Side-chain mutations in a minibinder against a bacterial DNA alkylation repair enzyme

The target is a bacterial DNA alkylation repair enzyme, or possibly one domain of it.

Target sequence: MLQGLVIGSIKQAPQEKLPLIAQFIPKIDNWSVCDSFCSGLKFTKTNQALVWDFLQPYCQSTNAYDVRFAVVILLNYYVDEQYIQKTLQLLDDISHEDYYVKMALAWAVSICYIKMPKQTMPYLKNNHLDLFTYNKALQKITESLRIDADTKQIIRAMRRK

Starting binder sequence: QSSSSLSERIRARIAFLDQMIKAIRQAARSAPGSSEERREFLEFEFQHLLFLKQELEDELDEQ

All structures and binding outcomes described here come from computation rather than experiment.

Round 1 introduces F46H into the starting binder, and predicted binding to the target is higher. Phe46, on the binder's second helix, rests against Leu145 in a target loop. His46 keeps that contact and adds a hydrogen bond to the backbone of target Glu143, which a phenyl ring cannot form and which may explain the gain. Binder Phe44 also reaches target Ile111, and binder Gln47 engages target Lys140 and Glu143. The variant becomes the baseline.

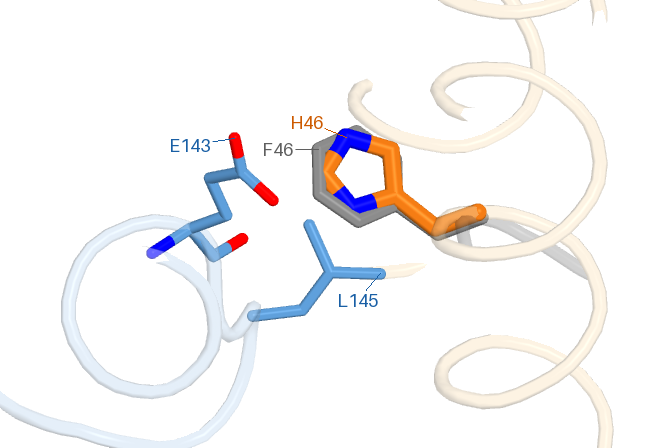
F46H beside target Glu143 and Leu145, with the old side chain in gray, the new one in orange and target residues in blue. Throughout, dashed lines are the polar contacts of just the one model drawn; the text counts only contacts that most of the models share.

In round 2, the E55N change greatly decreases the binder's predicted affinity. Glu55, further along the second helix, lies against target Trp31 and hydrogen-bonds to both Trp31 and Tyr100. The shorter, neutral Asn55 only grazes this aromatic patch, suggesting that the position needs glutamate's reach, its charge or both. Binder Gln47 also trades its contacts with target Lys140 and Glu143 for a bond to the Lys140 backbone. The baseline is unchanged.

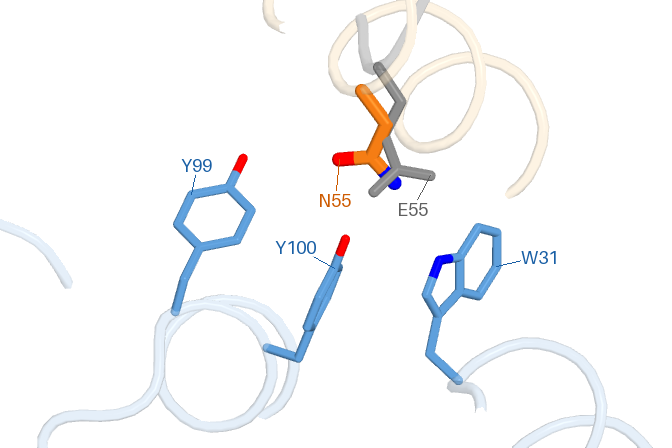
E55N with target Trp31, Tyr99 and Tyr100.

Round 3 combines E36M, L42E and E43K, and the modelled grip on the target loosens sharply. The variant cannot be placed reliably. In the baseline, binder Glu36 forms a salt bridge with target Arg146, Glu43 hydrogen-bonds to target Ser144 and the Leu145 backbone, and Leu42 brushes Leu145. Removing these acids and putting a lysine near Arg146 plausibly creates repulsion, but no mutation is isolated and none is kept.

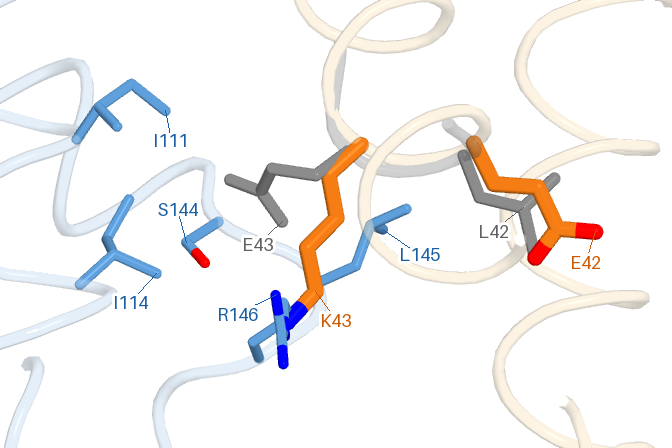
E43K and L42E, laid onto the baseline pose, with target Ser144, Leu145 and Arg146.

For Q54E, in round 4, predicted binding is lower. Binder Gln54 has no consistent partner, whereas Glu54 forms a salt bridge with target Lys136. However, binder Gln47 gives up its contacts with target Lys140 and Glu143, gaining only a bond to the Lys140 backbone. The new charge pair apparently does not pay for this rearrangement, and Gln54 stays.

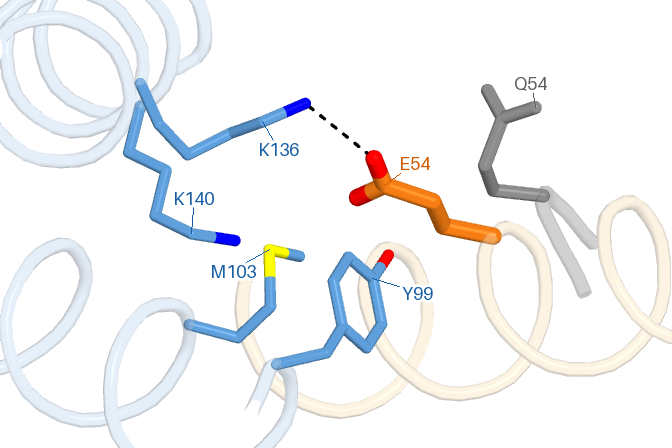
Q54E near target Lys136 and Lys140.

In round 5, the L50M change decreases computed affinity by a large margin. Binder Leu50 and Met50 both lie against target Glu143, so the local contact does not explain the loss. Elsewhere, the hydrogen bonds of binder Gln47 to target Lys140 and Glu143 give way to one with the Lys140 backbone, and binder Glu55 swaps its bond to target Trp31 for one to Tyr99. The longer, more flexible methionine may seat the helix differently. Leu50 is retained.

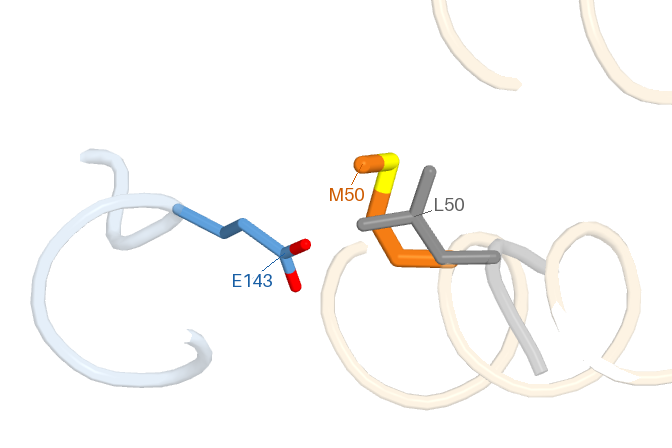
L50M beside target Glu143.

Round 6 tests F44I, and the variant's predicted grip loosens. Binder Phe44 spans a hydrophobic patch formed by target Leu75, Trp107 and Ile111. Ile44 reaches only Trp107, and the bond from binder Gln47 to target Glu143 disappears. Hydrophobicity alone seems insufficient here, with the broad ring covering surface that a compact, branched side chain misses. The baseline stands.

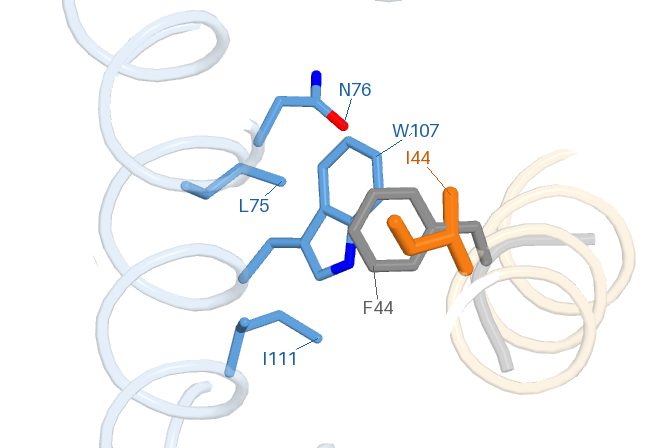
F44I with target Leu75, Trp107 and Ile111.

For E43L, F51L and L52I together, in round 7, predicted binding is far lower. No dependable arrangement of the complex emerges. Leucine cannot replace the hydrogen bonds from binder Glu43 to the target loop, and it offers less surface than binder Phe51, which sits among target Trp31, Tyr99, Tyr100 and Met103. The third mutation reshapes a side chain that touches Trp31. Any of these could contribute, and all are discarded.

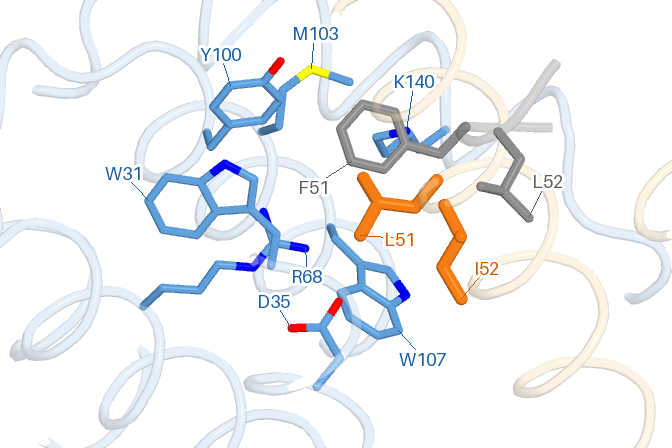
F51L and L52I with target Trp31, Tyr100, Met103 and Trp107.

In round 8, the E40Q change strongly decreases the binder's expected affinity. Glu40, early in the second helix, forms a salt bridge with target Lys115, while the similarly sized but neutral Gln40 finds no lasting partner. The binder shifts on the target, and its Gln47 loses the bond to target Glu143. The charge probably helps hold this pose in place, and Glu40 is kept.

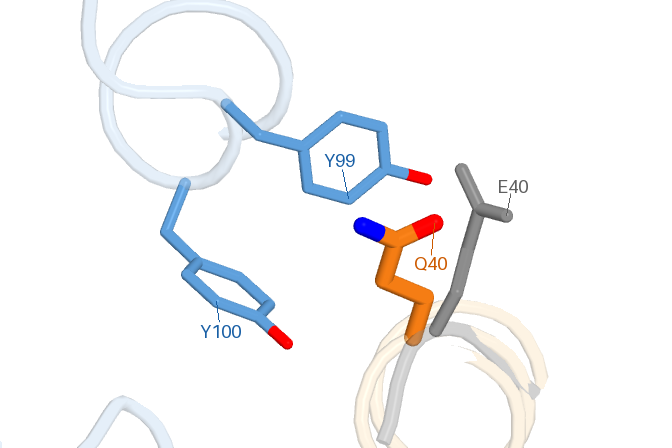
E40Q, with the baseline binder laid onto the new pose and target Tyr99 and Tyr100 shown.

With F51P, in round 9, the modelled grip loosens drastically. The variant has no trustworthy placement on the target. Proline removes the binder ring that contacts target Trp31, Tyr99, Tyr100 and Met103, and it lacks the backbone NH needed in the middle of a helix. Lost packing and helix distortion are both likely, though they cannot be separated. Phe51 remains.

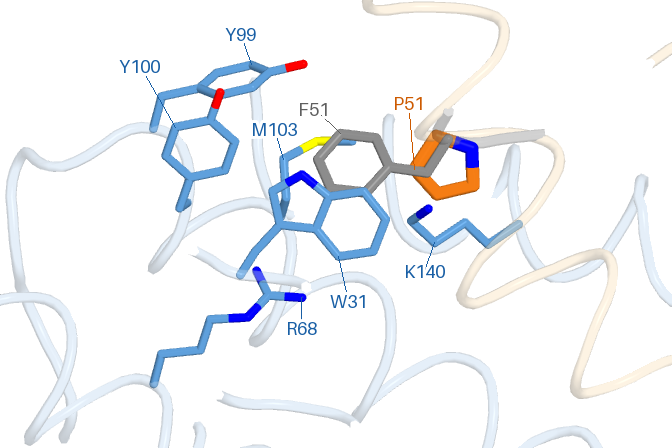
F51P, laid onto the baseline pose, among target Trp31, Tyr99, Tyr100 and Met103.

For Q47V, in round 10, predicted binding is higher. Binder Gln47 touches target Trp107 and hydrogen-bonds to Lys140 and Glu143, whereas Val47 meets the nonpolar Ile111 as the binder shifts. Binder Glu43 gains contact with target Ile114 and Leu145 and a bond to the Arg146 backbone, but loses its bond to Ser144. The salt bridge from binder Glu40 to target Lys115 also goes, as does the contact of binder Ala28 with Leu145. A small hydrophobic side chain seems to allow a fit that outweighs these losses, and the variant becomes the baseline.

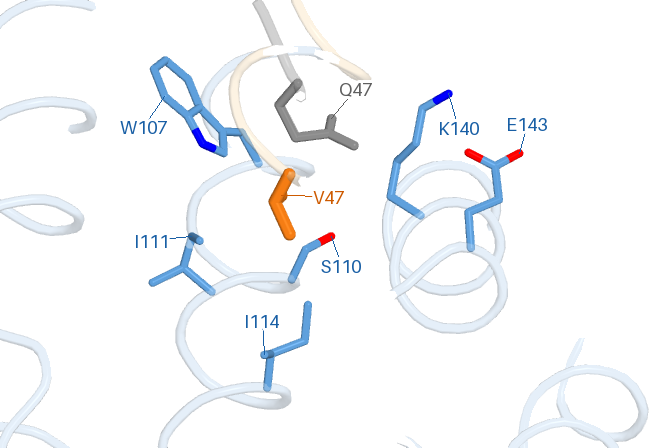
Q47V with target Trp107, Ile111, Lys140 and Glu143.

Round 11 applies E55N to this new baseline, and the change greatly decreases predicted affinity. In the shifted pose, binder Glu55 lies against target Tyr100 and Met103 and forms a salt bridge with Arg68, despite the like charge of nearby Asp35. Asn55 touches Trp31 and Tyr100 but has no salt bridge, and binder Gln54 loses its hold on target Lys140. Contacts regained elsewhere do not appear to compensate. A long acidic side chain is thus favored in both poses, and Glu55 stays.

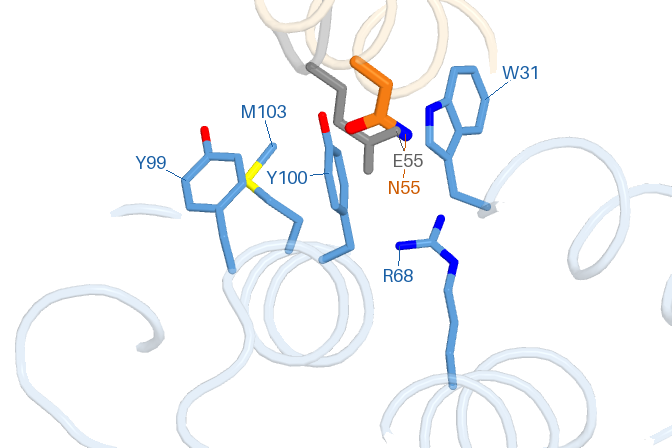
E55N with target Trp31, Arg68, Tyr100 and Met103.

In round 12, the computed grip of the D58I variant loosens. Binder Asp58, near the end of the second helix, touches and hydrogen-bonds to target Tyr99. The variant adopts a different pose altogether, with Ile58 against target Lys115 and Arg146. Losing the Tyr99 bond may destabilize the earlier arrangement, though so large a move makes a local explanation uncertain. The mutation is dropped.

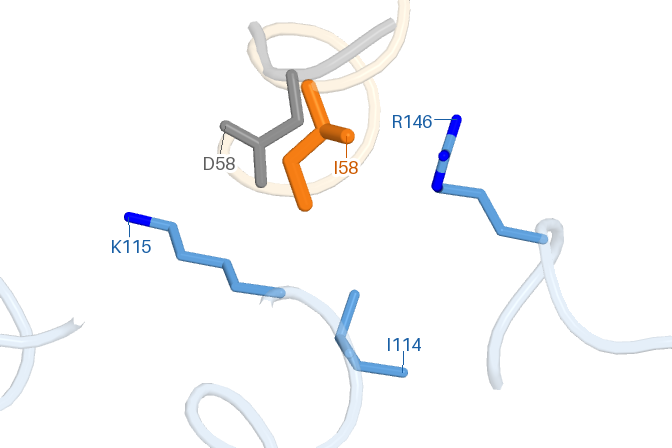
D58I, with the baseline binder laid onto the new pose, beside target Ile114, Lys115 and Arg146.

Round 13 combines H48K, L52W and D58H, and predicted binding is higher. Binder Lys48 lies against target Trp107, as His48 does. Leu52 has no regular partner in this pose, but Trp52 contacts target Trp31 and Asp35 and hydrogen-bonds to the latter, as an indole NH is suited to do. His58 gives up the bond to target Tyr99 but touches both Tyr99 and Tyr100. Binder Leu50 also meets target Lys140, and binder Gln54 bonds to Lys136. Broader aromatic contact is a plausible cause, although no single mutation can be credited. All three enter the baseline.

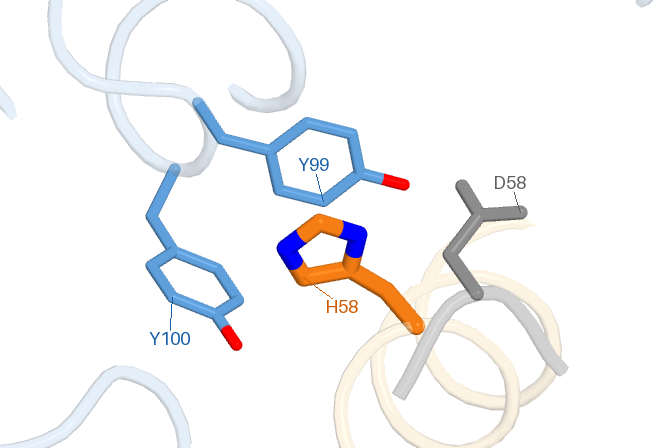
D58H beside target Tyr99 and Tyr100.

In round 14, the combined R39K, E43V and L56A changes do not appreciably alter predicted affinity. Binder Lys39 largely withdraws from target Arg146, perhaps easing the repulsion felt by Arg39. Val43 touches only Arg146 and lacks the backbone hydrogen bonds of Glu43, while Ala56, like Leu56, contacts target Trp31. Binder Glu40 gains a salt bridge with Arg146, and binder Phe44 moves from target Leu75 toward Ile114. Gains and losses may cancel, and the baseline is unchanged.

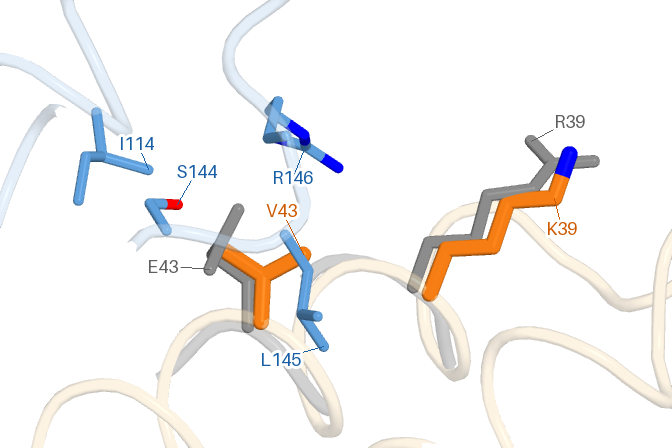
E43V and R39K with target Ile114, Ser144, Leu145 and Arg146.

With A28G, H58Y and E59L, in round 15, the expected grip loosens. Gly28, in the binder's first helix, loses alanine's faint contact with target Leu145, and glycine generally destabilizes helices. Binder Tyr58 touches the same target tyrosines as His58. Leu59 lacks the hydrogen bond and packing of Glu59 with target Trp31 and only skims Tyr100. Either that loss or a weaker helix could be responsible, and the set is not carried forward.

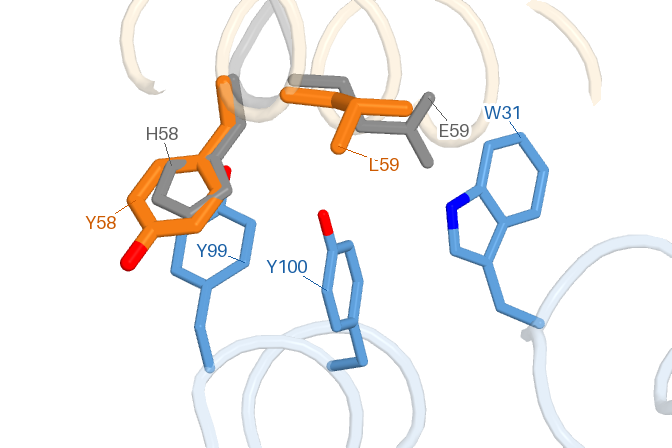
H58Y and E59L with target Trp31, Tyr99 and Tyr100.

For R13K, in round 16, predicted binding is essentially steady. Arg13, on the binder's first helix, only brushes target Trp31 and Ser32, and Lys13 makes no sustained contact. Binder Glu59 also loses its packing against Trp31. Exchanging one basic side chain for another at the rim appears to matter little, and Arg13 stays.

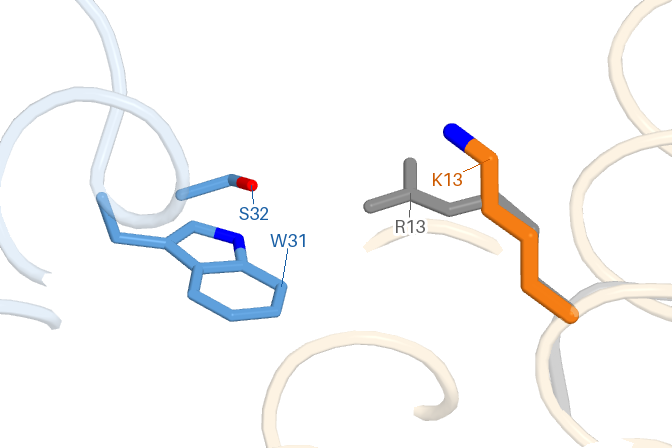
R13K near target Trp31 and Ser32.

In round 17, the K48N, L50Y and E55G changes together decrease modelled affinity severely. The bound position becomes uncertain. The mutations shorten the binder side chain lying against target Trp107, put a bulky ring beside target Lys140, and remove the acid paired with target Arg68. Losing Glu55 fits the E55N results, but its share cannot be determined here. The baseline is retained.

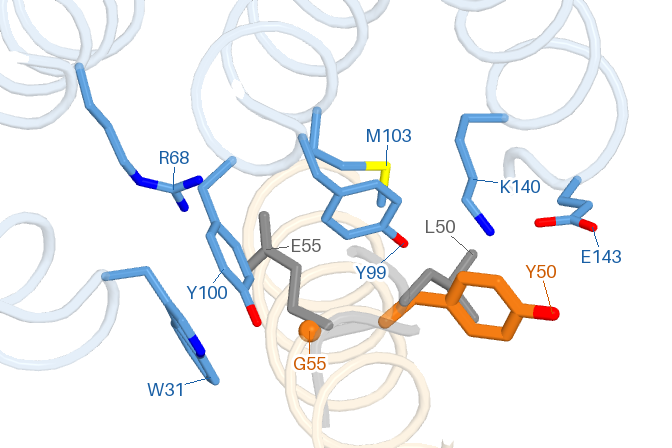
E55G and L50Y, laid onto the baseline pose, with target Arg68, Tyr100, Met103 and Lys140.

Round 18 combines E43W, F44M and H58A, and the predicted grip loosens. Binder Trp43 still contacts target Ile114, Leu145 and Arg146, but without the backbone hydrogen bonds of Glu43. Met44 keeps target Ile111 while trading Leu75 for Lys115, and Ala58 keeps Tyr99 but loses Tyr100. Binder Glu36 and Arg39 also disengage from Arg146. The cost may be spread over several sites, and none of the mutations is kept.

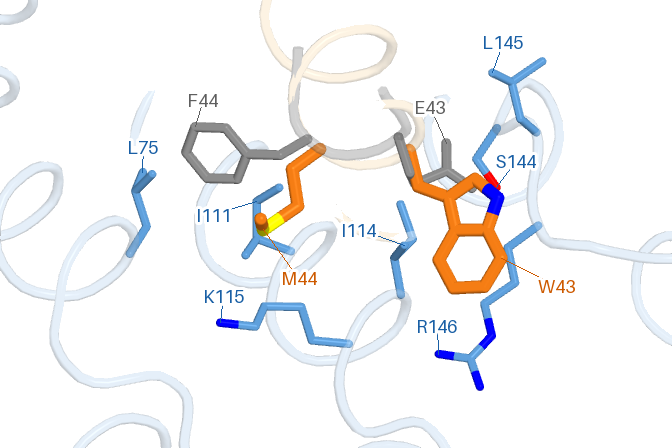
E43W and F44M with target Leu75, Ile111, Ile114, Leu145 and Arg146.

For E59Q, in round 19, computed binding is about the same. Binder Gln59 preserves the hydrogen bond that Glu59 makes to target Trp31, though not the accompanying packing. An amide can accept this bond as a carboxylate does, so the charge seems dispensable. The baseline keeps Glu59.

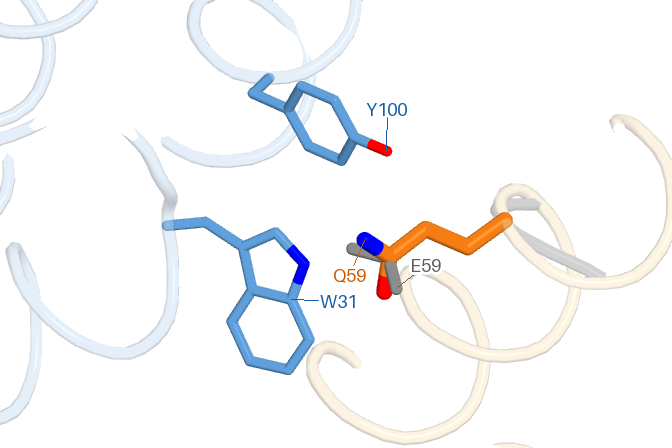
E59Q with target Trp31 and Tyr100.

The best design is the round 13 variant, which carries F46H, Q47V, H48K, L52W and D58H. It is predicted to bind far better than the starting binder, and its interface is modelled with confidence.

Final binder sequence: QSSSSLSERIRARIAFLDQMIKAIRQAARSAPGSSEERREFLEFEHVKLLFWKQELEHELDEQ

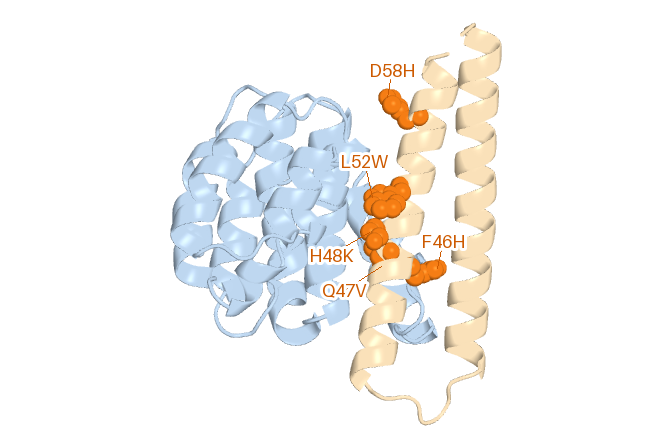
The whole final complex, with the target in pale blue, the binder in pale orange and the side chains that differ from the start as orange spheres.

The predictions favor a binder whose second helix covers the target's hydrophobic surface and makes polar contacts on either side. In the middle, they favor a broad ring at binder position 44 against target Leu75 and Ile111, a small hydrophobic residue at 47 against Ile111, leucine at 50 beside Lys140, and phenylalanine at 51 against Met103, Ala106 and Trp107. Toward the target loop, histidine is preferred to phenylalanine at 46. Binder Glu36 pairs with Arg146 and Glu43 bonds to the loop backbone, although valine at 43 is tolerated alongside other mutations.

At the other end, the clearest predicted preference is glutamate at binder position 55, near target Arg68 and Tyr100. Binder Gln54 bonds to target Lys136 and Lys140, and either glutamate or glutamine at 59 supplies a hydrogen bond to Trp31. Binder Lys48, Trp52 and His58 are favored as a group, meeting target Trp107, the Trp31 and Asp35 patch, and Tyr99 and Tyr100, respectively. The models argue against shortening and neutralizing position 55, proline at 51, isoleucine at 44 or 58, and, at least in the earlier pose, methionine at 50, an acid at 54 or loss of the charge at 40. They also suggest judging each new contact by what happens to the rest of the helix, since an added salt bridge can accompany weaker predicted binding.